The target is a GAF domain-containing protein from Rhizocola hellebori, possibly a single domain of it: MSARQLVEADGATFVALDGEKCFYADEDSISPLWKGERFPVEHCIGGWAMTHQQTAVVPDIRLDDRITQSFYARTFVRSLVMVPIDVPAPVSAVGVYWSRVRRATDEEVTRLIRLAEAAGQALHRIAPPREGS

The starting binder is a nanobody, numbered sequentially along its chain rather than by an antibody scheme: QVQLVESGGGLVQAGGSLRLSCAASRSSISPYAIGWYRQAPGKQRELVADIYTNGNTNYADSVKGRFTIARDNAKNTAYLQMNSLKPEDTAVYYCNAIRVRGGYTSLWGQGTQVTVSS

The two are predicted to dock like this:
């Protein structure tokens, strides 16, 4: 089950750290977002989540200081959750997006965190040696 | 931060049952989603069961119908009832707590060994 289907979102992205940029490496979305684009890590919510090692829950992008408004101006996005993938360092994140103002529920956020843990385990298998497991 | 200690592991014959406990201290588990993971030798850690703050549950396909996760917030403890155990259930079982409000926190216990003999 994809991240989008898991929380009935309108879009999902996989964001990776690439030098000092956030790289939007992949997406599954009702309309184009930022796949293939790179943004300064300090200007994107994926960068915030990775740097702070925290899940960002954004019920309304227009009211959240972490959101660079110009990146979202041409998109459907009104709310989002960004979850860092913590393996072995937070060098990637999963984002999900809705076309309406809404606060993700505790269950939805938990399901996304569990998905990110599974994704981190898959990345760990590719990148030997294993860290402290 | 909450501290987690797993117990209830041991050696059991196939077809048997065990009940794992995850006792929390230093703070309440009420704001935490609780998960049980397991890791067999040479394998990746996998999620076995989840219980959310609202009481909803989720299970890996490999354990559905055999395992039951529960929480008792008054006793500050979560449980994994494991029935109809199979040799492939042999692993170290870890309790995990995730606090979804007030910042990200993912905390792990030290694990308890479950060994299922054929």
């Amino acid at each position: 089950m994809s991240a989008r289907q898991l929380v009935e979102a309108d879009g999902a992205t996989f964001v990776a750290l690439d030098g000092e940029k956030c790289f939007y490496a992949d997406e599954d979305s009702i309309s184009p977002l930022w796949k293939g684009e790179r943004f300064p890590v300090e200007h994107c919510i994926g960068g915030w989540a990775m740097t702070h090692q925290q899940t960002a829950v954004v019920p309304d992008i227009r009211l959240d200081d972490r959101i660079t408004q110009s990146f979202y101006a041409r998109t459907f996005v009104r709310s989002l959750v960004m979850v860092p993938i913590d393996v072995p360092a937070p060098v990637s994140a999963v984002g999900v997006y809705w076309s309406r103002v809404r606060r993700a529920t505790d269950e939805e956020v938990t399901r996304l965190i569990r998905l990110a843990e599974a994704a981190g385990q898959a990345l760990h298998r590719i990148a030997p040696p294993r860290e402290g497991s | 931060q909450v501290q987690l200690v797993e117990s209830g592991g041991g050696l059991v014959q196939a077809g048997g049952s065990l009940r794992l406990s995850c006792a929390a201290s230093r703070s309440s588990i009420s704001p935490y989603a609780i998960g049980w993971y397991r890791q067999a030798p040479g394998k990746q850690r996998e999620l076995v069961a989840d219980i959310y703050t609202n009481g909803n549950t989720n299970y890996a396909d490999s354990v559905k119908g055999r395992f039951t996760i529960a929480r008792d917030n008054a006793k500050n403890t979560a449980y994994l009832q494991m029935n109809s155990l199979k040799p492939e259930d042999t692993a170290v079982y870890y309790c995990n707590a995730i606090r979804v409000r007030g910042g990200y926190t993912s905390l792990w216990g030290q694990g308890t060994q479950v060994t299922v003999s054929s």

All structures and binding effects described here are computed, and none has been measured.

The substitution A33→T comes out far behind the starting design in the prediction. Binder A33, in CDR1, rests against T110 on a target helix, and with threonine there the nanobody cannot be placed reliably. The branched side chain may be too bulky for this spot. The starting design remains the template, the best design so far and the basis of the next mutant.

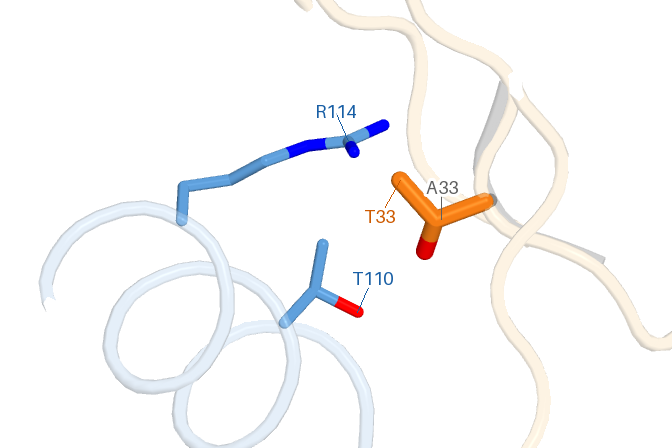
A33→T overlaid on the template's pose near target T110 and R114, with the old side chain in gray, the new one in orange and target residues in blue. Throughout, dashed lines are the polar contacts of just the one model drawn; the text follows the consensus of the predictions, so the two can differ.

G35→W is predicted to be very harmful and is dropped. This CDR1 glycine only grazes target R114, which is engaged by binder Y37, L47, D50 and N96. The mutant has no dependable binding pose, plausibly because an indole ring crowds the arginine's space.

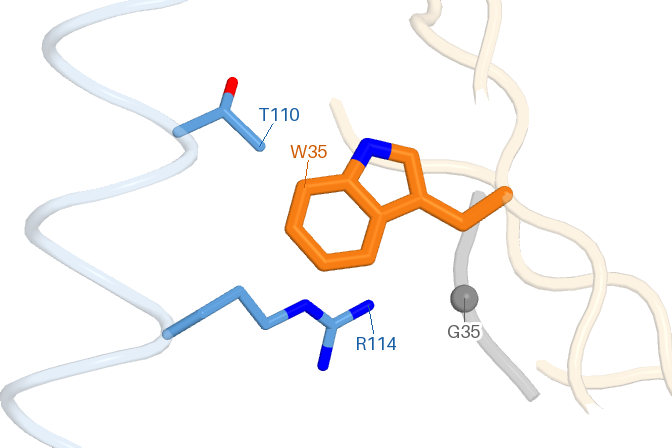
G35→W with target T110 and R114.

G35→I also falls far behind in the prediction, again without a settled pose. Isoleucine is much smaller than tryptophan, so glycine's slight contact with target R114 probably does not signal a cavity waiting to be filled.

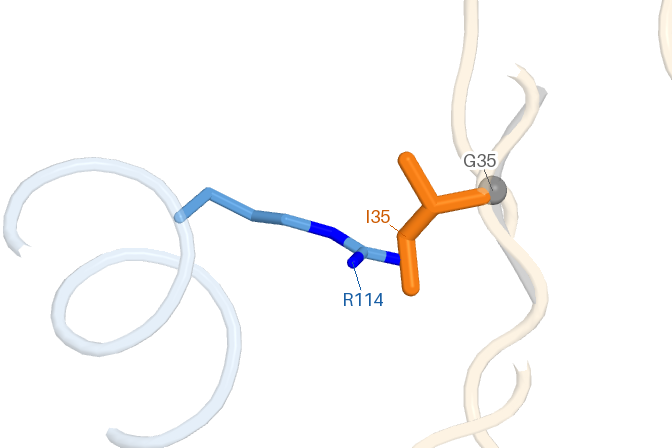
G35→I superimposed on the template's pose, with target R114.

With I98→S, in CDR3, the prediction puts the mutant behind the template. The isoleucine lies against target I113 and R114, whereas the serine mutant cannot be positioned with confidence. A short polar side chain is presumably a poor cover for I113 and the aliphatic stem of the arginine.

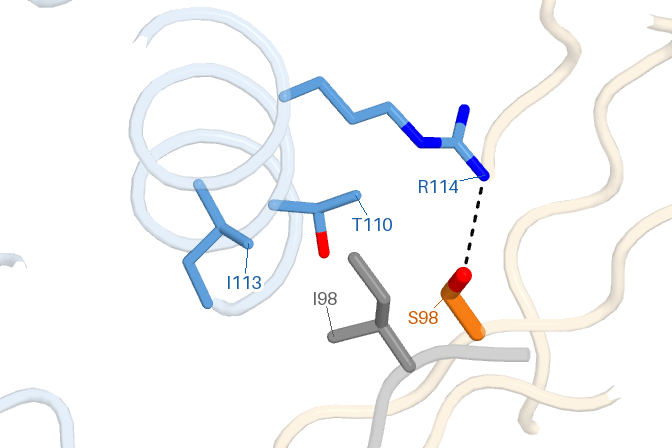
I98→S with target T110, I113 and R114.

I98→L comes out ahead in the prediction and becomes the template. Leucine keeps the contacts with target I113 and R114 and also reaches T110, suggesting that the same hydrophobic bulk fits the helix better when it branches farther from the backbone. Nearby, binder Y104 gains contact with target V57 and V109, while binder A33 loses target T110 and binder V100 loses target V109.

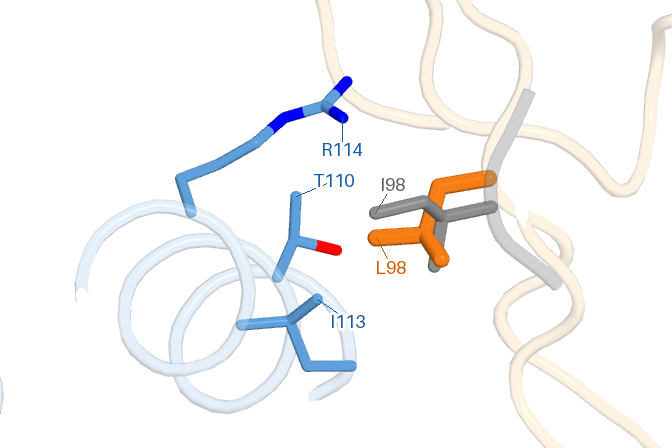
I98→L with target T110, I113 and R114.

Y104→F, also in CDR3, is predicted to be helpful and is carried forward. The tyrosine touches target T55, V57, V109 and I113, and phenylalanine retains only T55 and I113. However, binder V100 recovers target V109, and binder R101 forms a salt bridge with target D106 that the template lacks. Removing the hydroxyl may let the loop settle more favorably.

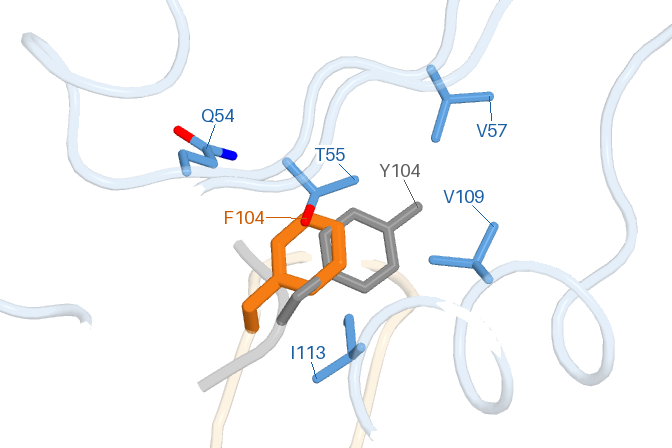
Y104→F with target Q54, T55, V57, V109 and I113.

For Y52→H the predicted effect is very harmful, and the template stands. This CDR2 tyrosine lies across target E107, T110 and R111, and no reliable pose emerges with histidine. A smaller, more polar ring probably covers this stretch of helix less well.

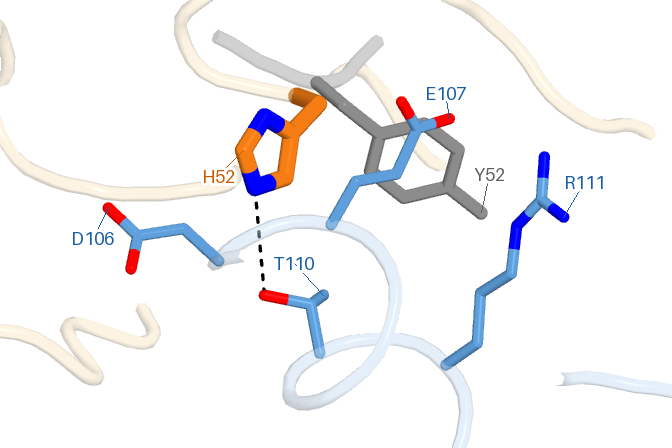
Y52→H with target D106, E107, T110 and R111.

The mutant Y52→F + N58→A + F104→E comes out ahead in the prediction, and all three substitutions enter the template. In CDR2, F52 keeps the tyrosine's contacts with target E107, T110 and R111, and position 58 stays at the fringe of target R111. Binder E104 still leans on target I113 but now hydrogen-bonds to both the side chain and the backbone of target T55, which a phenyl ring cannot do. These bonds are a plausible benefit, although this mutant cannot apportion the gain among its substitutions.

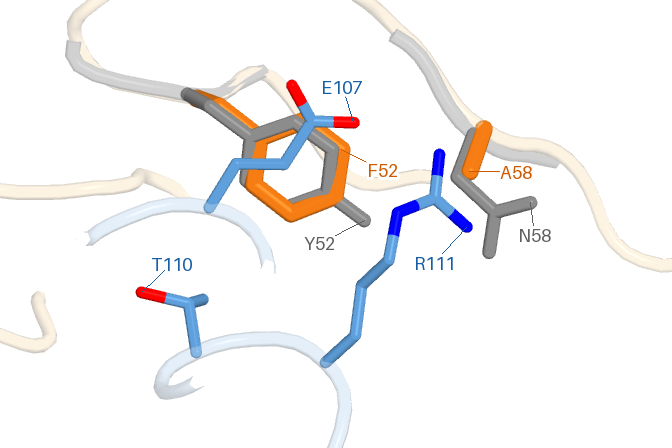
Y52→F + N58→A with target E107, T110 and R111.

The reversion F52→Y is predicted to be very harmful, so phenylalanine stays. Either ring meets target E107, T110 and R111, and binder A33 even regains target T110, so the contacts do not explain the loss. The comparison does isolate position 52: alongside binder A58 and E104, the ring is strongly favored without its hydroxyl, even though earlier templates accommodate tyrosine.

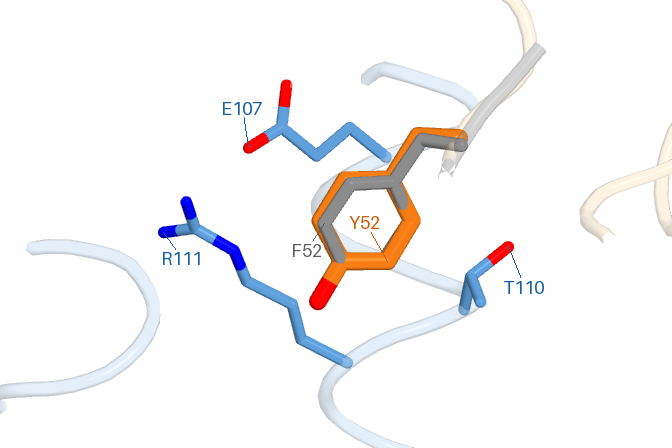
F52→Y with target E107, T110 and R111.

G35→R + D50→E + N54→T lands far behind the template in the prediction and yields no trustworthy pose. In the template's CDR2, D50 forms a salt bridge with target R114 and N54 hydrogen-bonds to target E107. Glutamate lengthens the first side chain and threonine shortens the second, while arginine at 35 brings bulk and positive charge toward target R114. Any of these could be responsible.

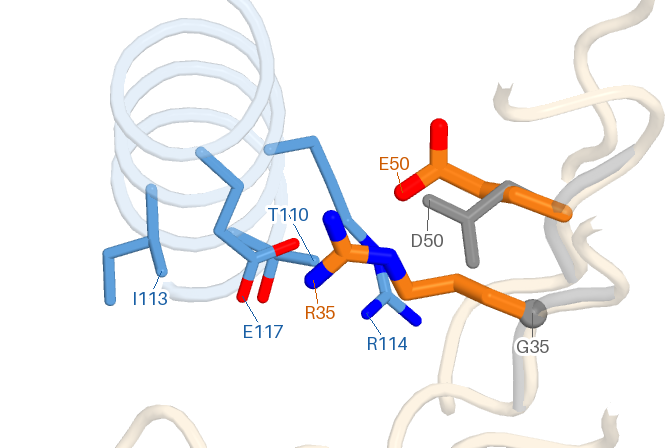
G35→R + D50→E laid over the template's pose, with target T110, I113, R114 and E117.

A large predicted loss follows from V100→Q, which is discarded. The CDR3 valine sits against target D106 and V109, but glutamine keeps only V109. Neighboring binder R101 loses its packing and salt bridge with target D106, and neither its separation from the like-charged target R103 nor a new hydrogen bond from framework Q44 to target R125 compensates. The compact valine may help hold the loop where R101 can reach its partner.

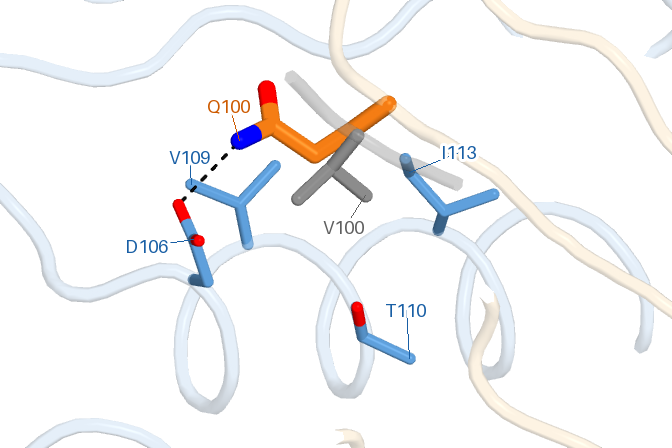
V100→Q with target D106, V109, T110 and I113.

G35→Q + N96→D + E104→D is predicted to be very harmful, leaving the nanobody's placement uncertain. In the template, CDR3 residue N96 hydrogen-bonds to target R114, and E104 bonds to target T55 while touching I113. Aspartate at 96 could in principle pair with the arginine, but aspartate at 104 may be too short for T55, and glutamine again adds bulk at 35. The separate effects are unknown.

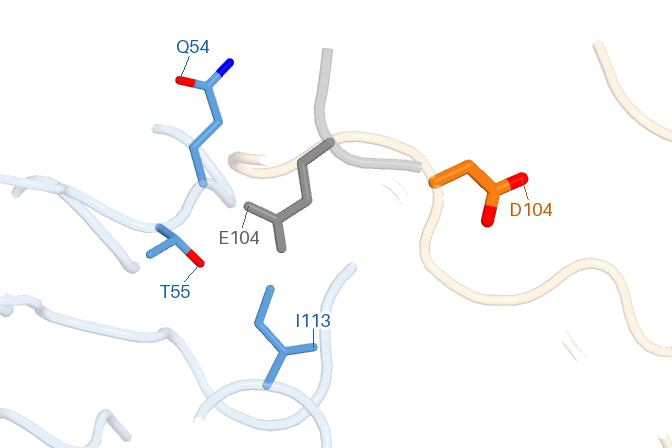
E104→D overlaid on the template's pose, with target Q54, T55 and I113.

The prediction places N56→Y + V100→T + R101→D far behind, with no well-defined pose. Binder N56, in CDR2, touches and hydrogen-bonds to target E107, an arrangement that a large ring may not reproduce. Threonine makes position 100 more polar beside target V109, and aspartate at 101 replaces the salt-bridge partner of target D106 with a like charge. That reversal is a reasonable suspect, though it is not tested alone.

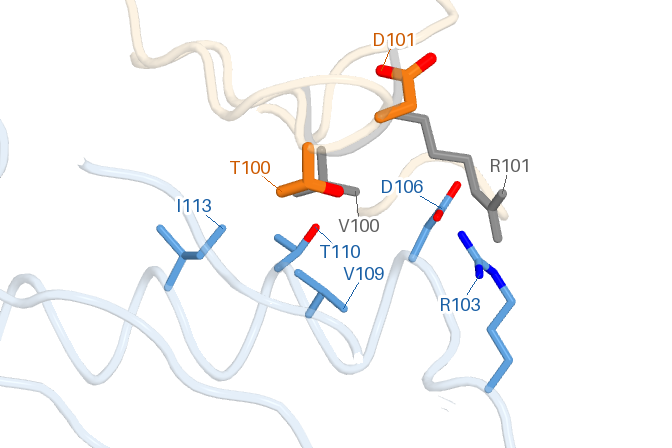
V100→T + R101→D superimposed on the template's pose, with target R103, D106, V109, T110 and I113.

D50→N + A58→V + V100→G likewise comes out far behind in the prediction and cannot be placed reliably. Asparagine lacks the charge that pairs binder D50 with target R114, glycine removes the side chain lying on target D106 and V109, and valine adds bulk at the edge of target R111. The loss may reflect several of these changes at once.

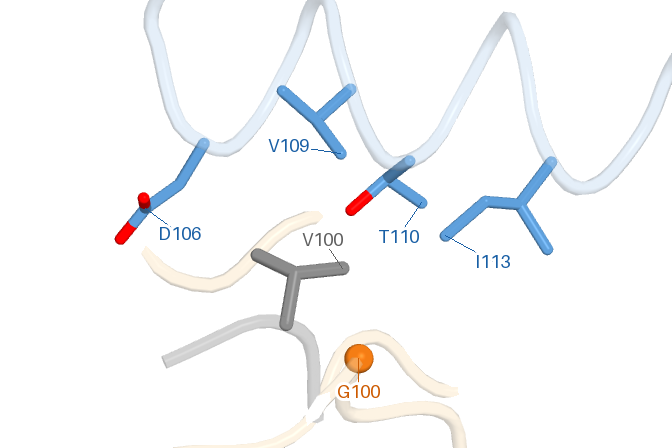
V100→G laid over the template's pose, with target D106, V109, T110 and I113.

T57→E is predicted to be harmless, finishing about level with the template, which is kept. This CDR2 position has only marginal contact with target R111 as either threonine or glutamate. The added negative charge gains no salt bridge, probably because it lies too far from the arginine.

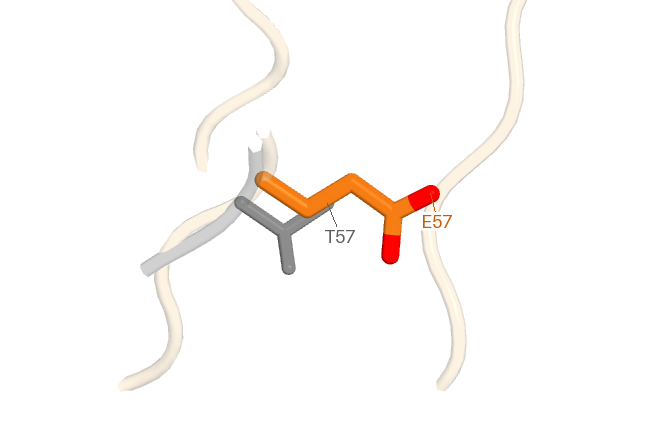
T57→E, with no target residue near enough to be drawn.

The combination I34→L + A58→I + R101→Q is very harmful in the prediction and gives no dependable pose. Binder I34, in CDR1, and A58 merely brush target R114 and R111, respectively, so changes there might act through the nanobody's own packing. Glutamine at 101 would relieve repulsion from target R103 but forfeit the salt bridge to target D106. The mutant does not reveal which change matters most.

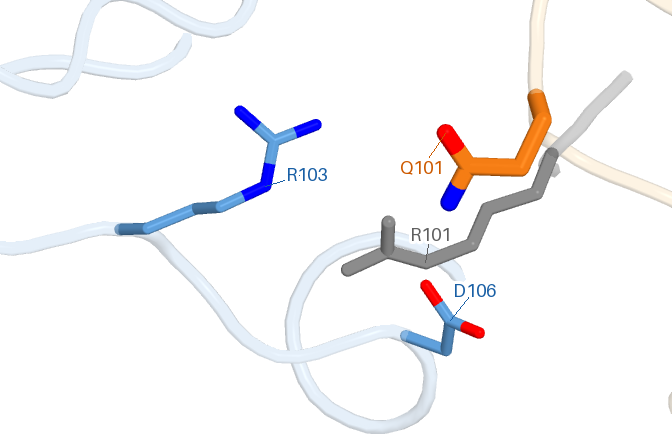
R101→Q overlaid on the template's pose, with target R103 and D106.

D50→N + V100→I + S106→A trails far behind in the prediction, its pose unresolved. Binder S106, in CDR3, has no persistent target contact, and isoleucine only modestly enlarges the valine facing target D106 and V109. Losing the charge that pairs with target R114 is therefore a plausible cause, but D50→N never appears without other substitutions.

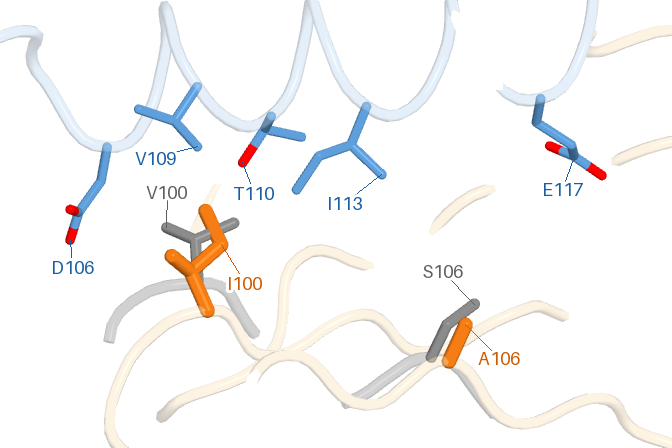
V100→I + S106→A with target D106, V109, T110, I113 and E117.

L98→A is predicted to be very harmful and is not kept. Leucine spans target T110, I113 and R114, whereas alanine reaches only I113. Binder E104 also loses its hydrogen bonds to target T55, and binder R101 its packing against target D106. Binder T105 picks up target I113 and the T55 backbone, and binder A33 touches target T110, without making up the difference. As with serine, a small residue here seems to leave the helix poorly covered, and the loop appears to rearrange.

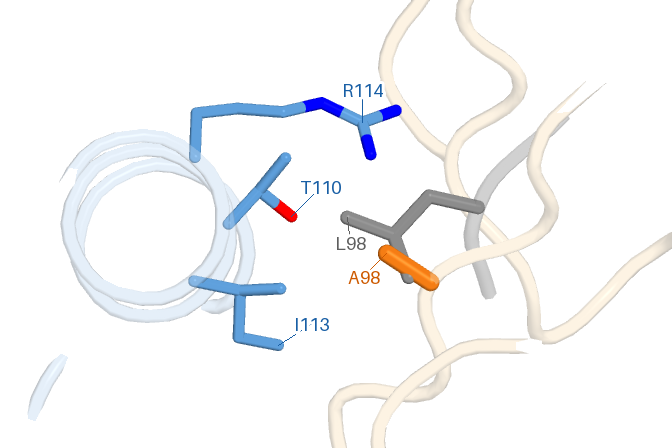
L98→A with target T110, I113 and R114.

The best design overall carries Y52→F + N58→A + I98→L + Y104→E. It comes out far ahead of the starting nanobody in the prediction, with a confidently modelled interface: QVQLVESGGGLVQAGGSLRLSCAASRSSISPYAIGWYRQAPGKQRELVADIFTNGNTAYADSVKGRFTIARDNAKNTAYLQMNSLKPEDTAVYYCNALRVRGGETSLWGQGTQVTVSS

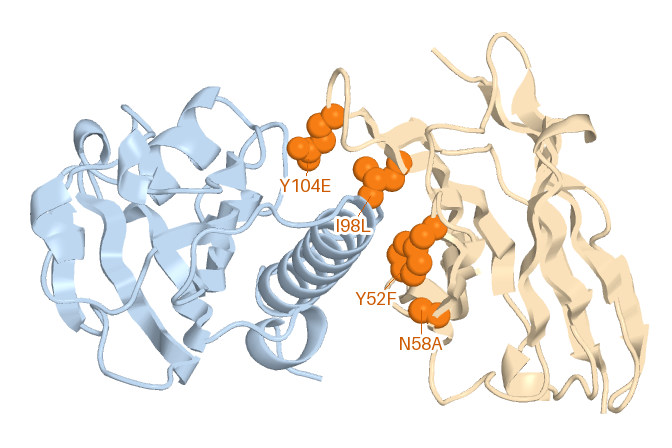
The final complex, with the target in pale blue, the binder in pale orange and side chains that differ from the start as orange spheres.

The predictions favor a binder that covers the target helix from D106 to R114, with hydrophobic side chains along its surface and polar partners for its charges. Target R114 is central, meeting a negative charge at binder D50, hydrogen bonds from Y37 and N96, and nonpolar contact from L47 and L98. Leucine is the best residue tried at binder position 98, spanning target T110, I113 and R114, and phenylalanine the best at 52, over target E107, T110 and R111.

Around this core, the favored design offers target E107 hydrogen bonds from N54 and N56, sets the compact V100 against target D106 and V109, and pairs R101 with D106. Binder E104 bonds to the target loop at T55, and framework Q44 rests on target Q121 and R125. Support for these roles is uneven, since binder positions 50, 54, 56, 96 and 101 change only in combinations, E104 is never isolated, and 37, 44 and 47 are never varied.

The predictions argue against enlarging binder A33 or G35, shrinking position 98, placing histidine or restoring tyrosine at 52, and putting glutamine at 100. More tentatively, they discourage removing the charges of binder D50 and R101, while an extra charge at the peripheral binder position 57 brings no predicted benefit.